Tuning a minibinder against a bacterial DUF7793 domain-containing protein

Target: MKKLMEETSTQKLYWDEENEIVWGELVFEIQTLEKAIENIDAQERIRDALGKEMTRVLIDMREMKSITREAREYYANQRTCSIQRATALLVKSKVTKVMANFFMGLNKPITPTRMFVEPEEAIQWLTEFSNA

Starting binder: GNEEREQLKELLKAFKEGFEEAKDKGKLDPIKEALEEFVEDKDEIVKEVEGYNKEQAKKLEDQLEIAKEVLKNDPSGIPDALERVIEILMEAV

Predicted structure:
């Protein structure tokens, strides 16, 4: 069971205490730089409220319309990587999943990042990144 | 819809370009990993492609069975195997 922690203009952010995962549910919207900053600000506040240095994050992108290049770059920047231990992204299509993971393999983000179609597989993958 | 199909076409073109660059630069790990993911999710991927083109979905199923053997027994054939998958996907969409 997850608990709503923050709501931005494009995202609802939950804490799943059982799995120790921050869940983001993107609404159907175009992700611009301004909205990416707003979402990362919210994630940082949640991390601080939880008393953690970093959080494992699952973002449900299945209803996202599109994302600008500036927003993509912001989600991969040094600030974002400093608050995210690992990021799982939910997409609708297995074909899209493989292609996106390929692109990330060519230009690996600092934060371990991977796409999934099934939420349970995303959660399982995130558990590989524990607080050691 | 038509917008989703057009977006997928553009993503496939970018995928082909990225594949060619990776192959030319000898970045073989992402190529192998992509082929492994296609093989791992074969049944679901073939079903998705059937929604676009049944003939190409059948070709894809056959190619992914070949790719499974290439991954196991013939690593030097991995780039060619992924290239054929990309070509089938581009024809299907």
């Amino acid at each position: 069971m997850k608990k709503l922690m923050e709501e931005t203009s494009t995202q609802k952010l939950y804490w799943d205490e059982e799995n120790e995962i921050v869940w983001g549910e993107l609404v159907f919207e175009i992700q611009t730089l301004e909205k990416a900053i707003e979402n990362i600000d919210a994630q940082e506040r949640i991390r601080d409220a939880l008393g953690k240095e970093m959080t494992r994050v699952l973002i449900d992108m299945r209803e996202m319309k599109s994302i600008t290049r500036e927003a993509r770059e912001y989600y991969a920047n040094q600030r974002t990587c400093s608050i995210q231990r690992a990021t799982a992204l939910l997409v609708k299509s297995k074909v899209t999943k493989v292609m996106a993971n390929f692109f990330m393999g060519l230009n690996k983000p600092i934060t371990p990042t991977r796409m999934f179609v099934e939420p349970e597989e995303a959660i399982q993958w995130l558990t590989e990144f524990s607080n050691a | 819809g038509n917008e989703e199909r057009e977006q997928l076409k553009e993503l496939l073109k970018a995928f082909k370009e990225g594949f060619e660059e990776a192959k030319d630069k000898g970045k073989l790990d992402p190529i192998k990993e992509a082929l492994e993911e296609f093989v791992e999710d074969k049944d679901e991927i073939v079903k998705e492609v059937e929604g676009y083109n049944k003939e190409q979905a059948k070709k894809l199923e056959d190619q992914l069975e070949i790719a499974k053997e290439v991954l196991k027994n013939d690593p030097s054939g991995i780039p060619d195997a992924l290239e054929r998958v990309i070509e089938i996907l581009m024809e299907a969409v």

The site centers on a target helix running from K94 to L106, with nearby loops and a second helix carrying R72. The 93-residue binder meets it with its first two helices. Every structure and binding verdict here comes from computation, not experiment. Mutations always name binder residues, and each design is built on the current lead, initially the starting binder.

A34 rests on target F102. Is A34F bad news for binding?

Prediction: Yes, binding weakens. The new ring reaches target N101 and F102, but binder P30 loses its contact with F102, suggesting that the bulk displaces a neighbor.

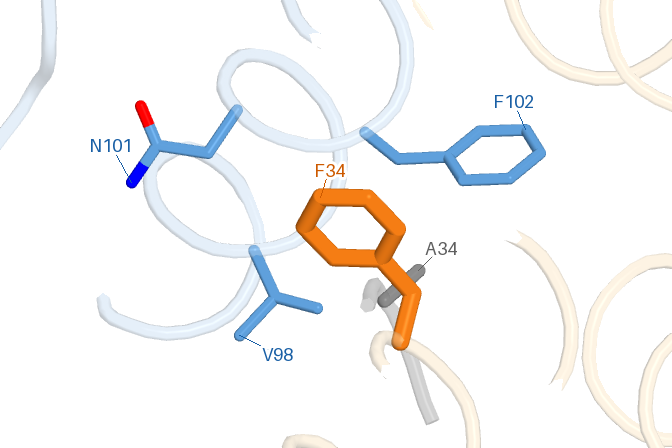
A34F beside target V98, N101 and F102, with the old side chain gray, the new one orange and target residues blue. The close-ups each come from a single predicted structure, whose polar contacts are dashed; the description keeps to bonds found in a majority of the models.

A14 grazes target F103, F38 lies against target V98, and D41 and E44 form salt bridges with target K94, D41 also with K97. Should A14D, F38E, D41N and E44N together be prioritized?

Prediction: No, binding falls. D14 pairs with target R72, but the lysine salt bridges vanish and E38 puts charge against a hydrophobic valine. Either could outweigh the gain.

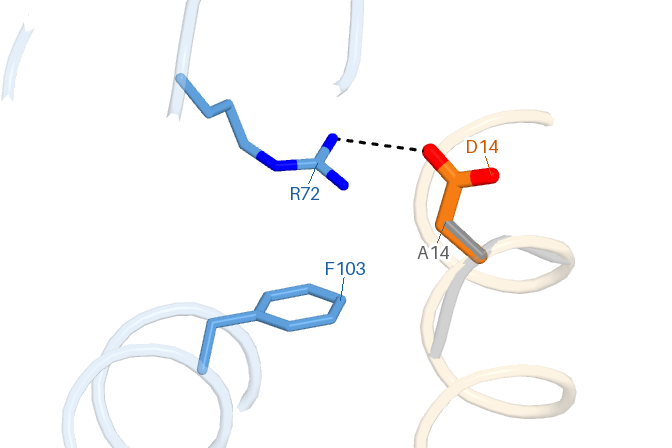
A14D near target R72 and F103.

P30 touches target F102, G105 and L106, while E37, F38 and D41 cover target K97, V98, N101 and K94. Do P30E, E37F, F38L and D41S make a stronger or weaker binder?

Prediction: Much weaker. No reliable bound arrangement emerges, so contacts cannot single out a cause.

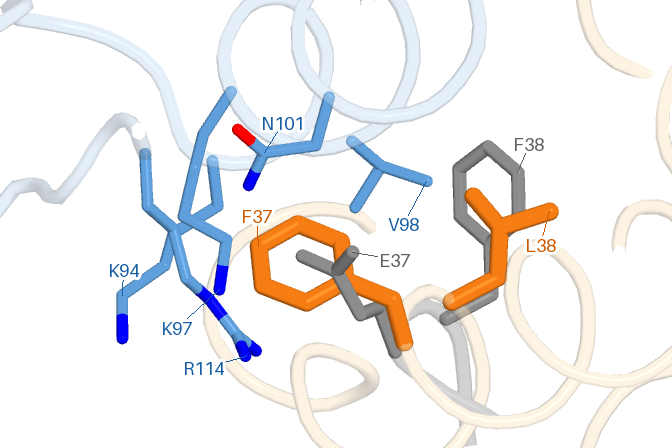
E37F and F38L, overlaid on the earlier pose, near target K97, V98 and N101.

L11 sits on target M99. Is L11Y, joined by P30S, E37W and F38V at the positions just described, an improvement?

Prediction: No, it is on par, and the lead stays. Y11 extends to target M64, K65, S66 and T96, while S30 keeps only F102 and binder E48 loses backbone hydrogen bonds. Gains and losses may cancel.

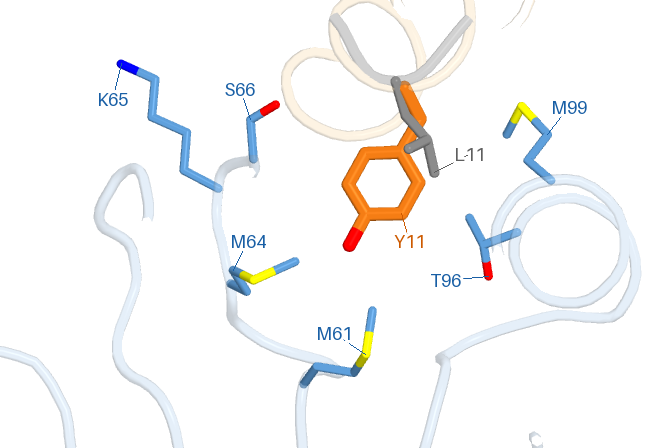
L11Y among target M64, K65, S66, T96 and M99.

I45 leans on target K94 and V95, and E48 hydrogen-bonds to their backbone and to target S93. Are I45Q and E48D bad news?

Prediction: Yes, binding drops sharply. Q45 gains a backbone hydrogen bond to target V95, but D48 keeps only the one to K94. Aspartate may be too short, and glutamine too polar beside valine.

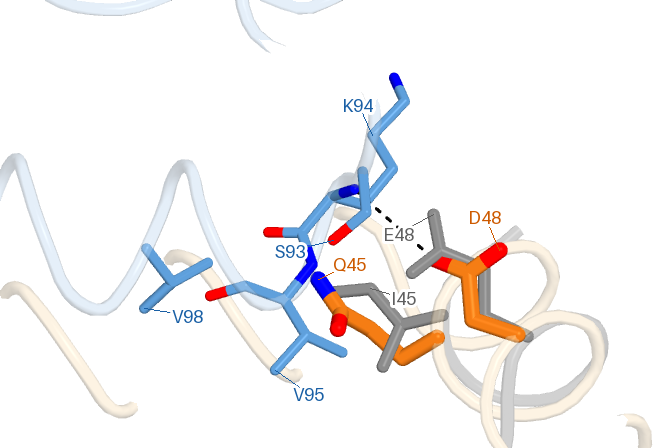
E48D and I45Q beside target S93, K94 and V95.

Q7 brushes target K65, and E44 pairs with target K94. Does Q7N with E44K deserve priority?

Prediction: Not particularly, as binding is about unchanged. N7 has no lasting contact. K44 sits near the like-charged target K94 but pairs with target E118, perhaps compensating.

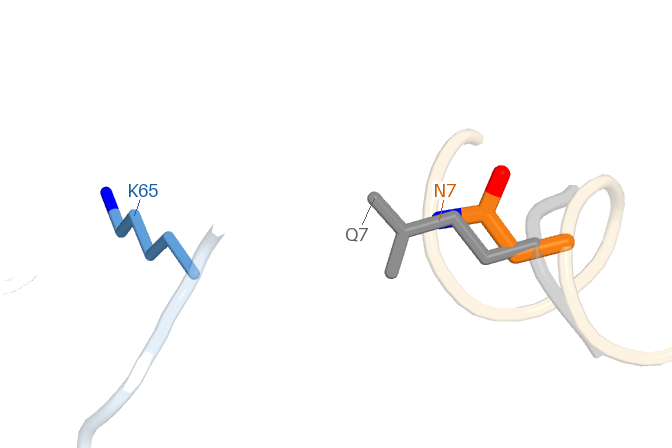
Q7N near target K65.

A22 lightly meets target F102 and L106, and I45 contacts target K94 and V95. Is the A22E, I45W variant stronger or weaker?

Prediction: Far weaker, with no dependable pose. Charge beside hydrophobic residues or an oversized ring at 45 could be responsible.

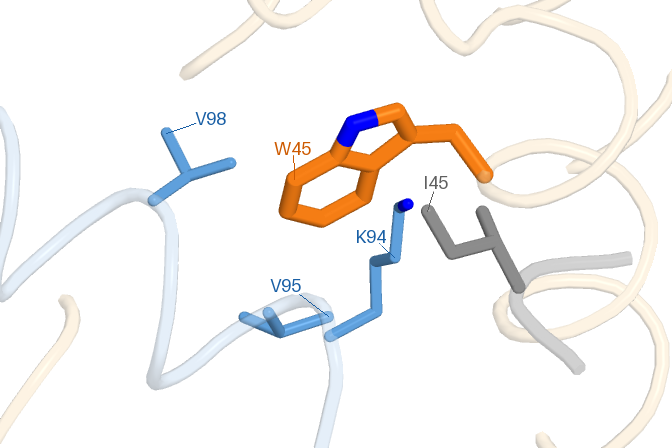
I45W beside target K94, V95 and V98.

A14 skims target F103, and D41 bridges to target K94 and K97. Do A14S and D41Y improve on the current lead?

Prediction: Yes, and this becomes the lead. S14 settles against target F103, Y41 lies along K94, and binder E6 reaches target F28. A ring against lysine's carbon chain may repay the lost salt bridges, though neither mutation is tested alone.

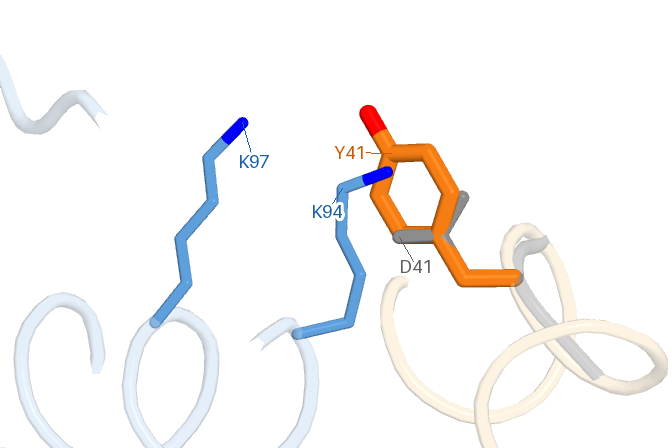
D41Y beside target K94 and K97.

E4 grazes target K92, F15 covers target M99 and F102, F38 meets target V98, and Y41 meets target K94. Is combining E4F, F15M, F38I and Y41Q bad news?

Prediction: Yes, binding declines. M15 and I38 keep their partners and F4 finds target S93, but Q41 trades K94 for a hydrogen bond to target K97. Binder E6 and Q7 also leave target F28, suggesting a shifted first helix.

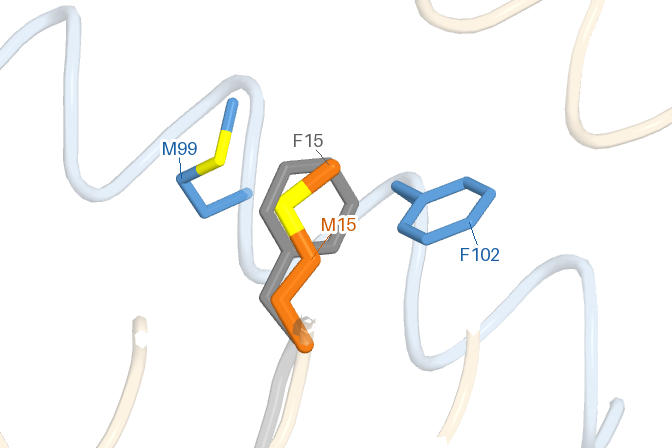
F15M against target M99 and F102.

F38 rests on target V98. Should F38M be prioritized?

Prediction: There is no particular reason, since binding holds level. Methionine covers the same valine, so a ring appears unnecessary here.

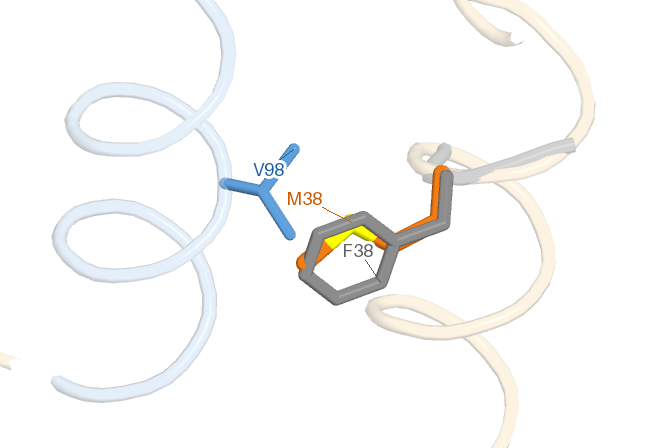
F38M against target V98.

E37 touches target V98 and N101, hydrogen-bonding to the latter. Does E37L give a stronger or weaker binder?

Prediction: Stronger, and it takes over as lead. Leucine keeps both neighbors and probably suits the hydrophobic V98 better. Binder E33 now supplies a hydrogen bond to target N101, and binder E6 pairs with target K65.

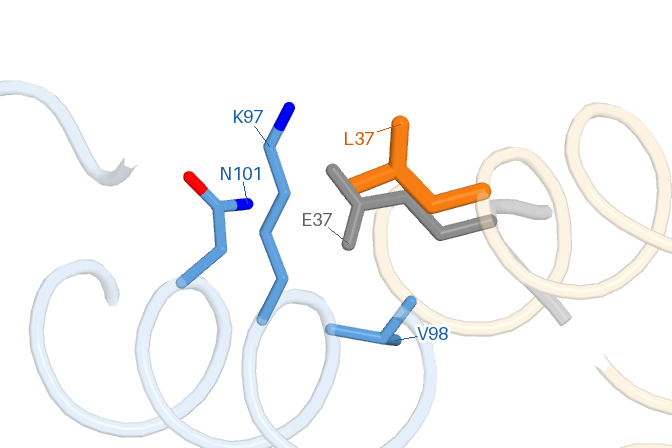
E37L near target K97, V98 and N101.

I45 contacts target K94 and V95, while V70 has no regular target partner. Is I45V with V70I an improvement?

Prediction: No, it is on par. V45 retains both contacts and I70 stays clear of the target, so the smaller branched side chain seems sufficient at 45.

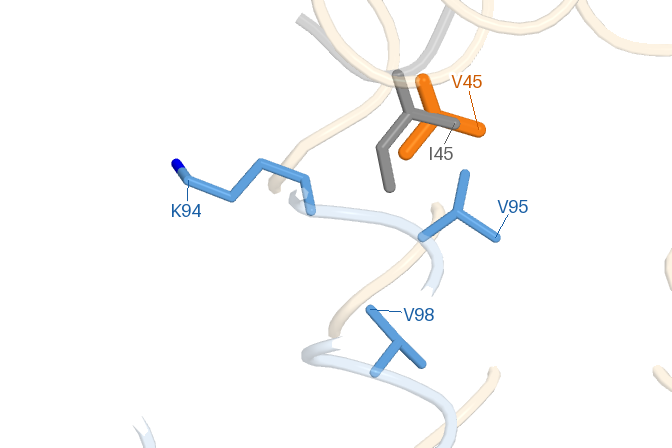
I45V beside target K94, V95 and V98.

F19 only just reaches target F102. Is F19Y bad news?

Prediction: No, neither good nor bad. Tyrosine remains equally peripheral, and its hydroxyl finds no target partner.

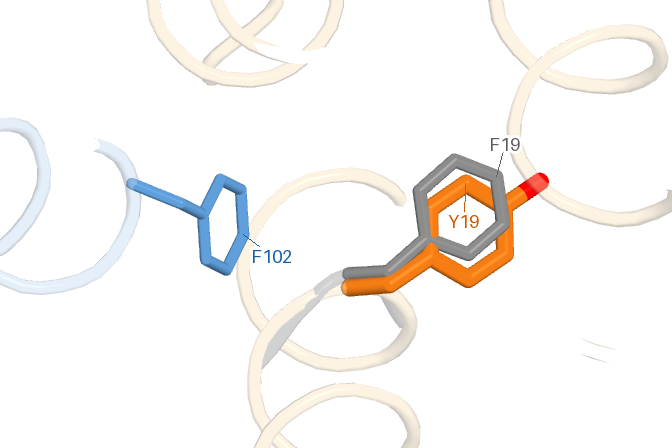
F19Y near target F102.

Q7 now hydrogen-bonds to target K92 and the backbone of R62 and M64. L12 and F15 share target M99, F15 also meets F102, and I45 adjoins target K94 and V95. Should Q7A, L12V, F15L and I45R be prioritized?

Prediction: No, binding falls steeply and no convincing pose remains. Lost hydrogen bonds, reduced hydrophobic cover and charge beside target V95 are all plausible causes.

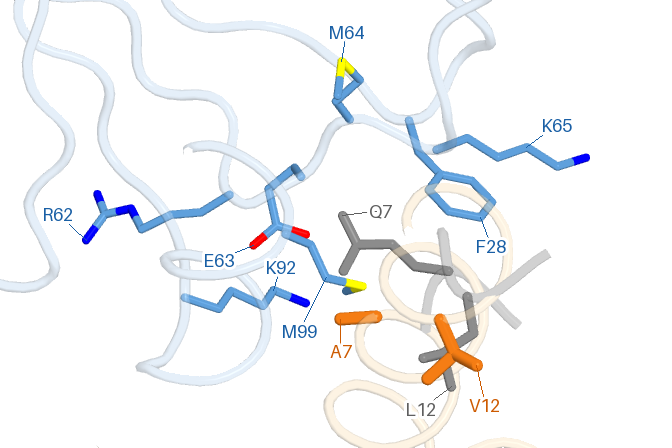
Q7A and L12V, overlaid on the earlier pose, near target R62, M64, K92 and M99.

L8 grazes target V95, T96 and M99, P30 touches target F102, G105 and L106, I45 meets target K94 and V95, and L89 makes no consistent contact. Are L8F, P30T, I45V and L89Q together stronger or weaker?

Prediction: Stronger, and all are carried forward. F8 presses on target V95 and M99, T30 keeps F102 and G105, V45 keeps V95, and Q89 skims it. Fuller hydrophobic packing by F8 is a plausible reason, but its effect is not isolated.

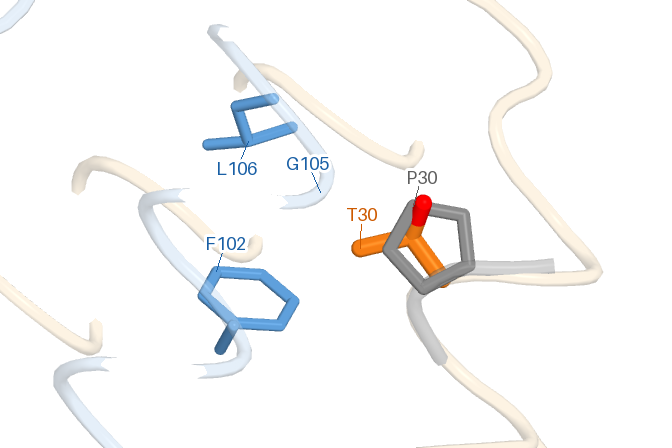
P30T near target F102, G105 and L106.

L12 lies on target M99, and A22 on target F102. Is L12P with A22R an improvement?

Prediction: No, it is a large step backward, without a trustworthy pose. Proline may disrupt the first helix, and arginine may crowd target F102.

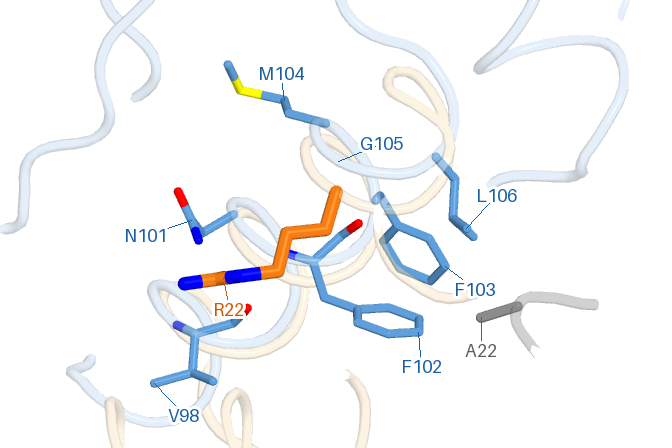
A22R, overlaid on the earlier pose, near target F102, F103 and L106.

Q7 hydrogen-bonds to target R62, M64 and K92, and G18 brushes target F102, F103 and L106. L37 and F38 cover target V98, with L37 also on N101. Are Q7E, G18D, L37F and F38L bad news?

Prediction: Yes, binding is much weaker, despite salt bridges from E7 to target K92 and D18 to target R72. The backbone hydrogen bonds at 7 disappear, F37 misses target N101, and binder E6 loses its partners. D18 also brings charge against hydrophobic residues, which is probably costly.

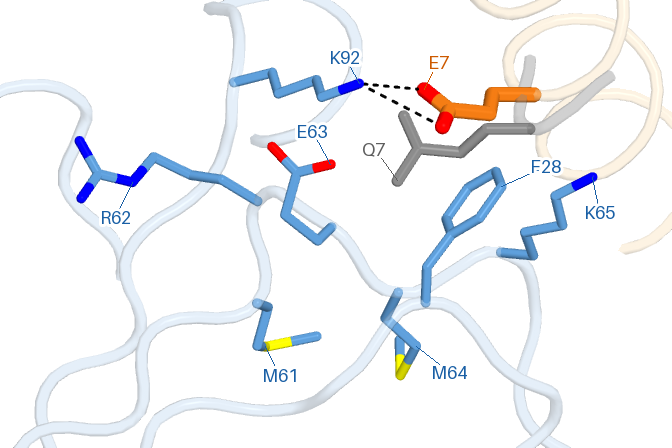
Q7E among target R62, M64, K65 and K92.

The best design carries L8F, A14S, P30T, E37L, D41Y, I45V and L89Q. It has a confidently modelled interface and is predicted to bind far better than the start.

Final binder: GNEEREQFKELLKSFKEGFEEAKDKGKLDTIKEALELFVEYKDEVVKEVEGYNKEQAKKLEDQLEIAKEVLKNDPSGIPDALERVIEIQMEAV

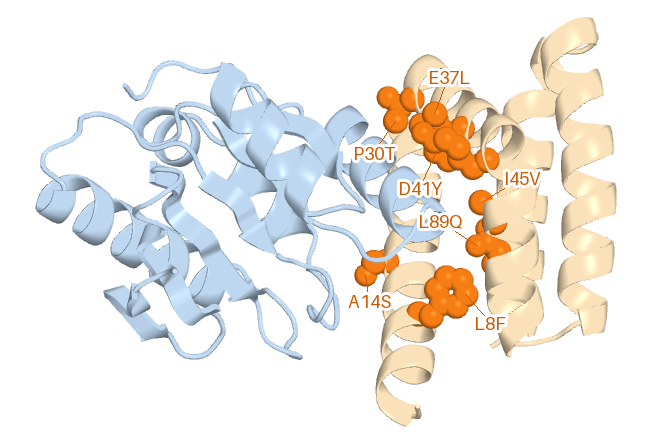
The final complex, target pale blue and binder pale orange, with mutated side chains as orange spheres.

The predictions favor hydrophobic cover over target V95, V98, M99 and F102, supplied by binder F8, L11, L12, F15, L37, F38 and V45. Leucine in place of glutamate at 37 is the only gain traced to a single mutation. Position 38 accepts methionine, 45 suits valine or isoleucine, and the better designs place tyrosine at 41 along target K94. Near target F102, they favor small residues at binder positions 22 and 34.

Around the edge, the favored binder residues are polar: Q7 for the backbone of target R62 and M64, E6 for target K65, S14 for target S66, E33 for target N101 and E48 for target S93.

The predictions argue against bulk at 34. Less certainly, because these mutations come in groups, they disfavor charge at 18, 22 or 38, large or polar residues at 45, a shorter side chain at 48 and proline within the first helix. A new salt bridge does not by itself ensure better predicted binding.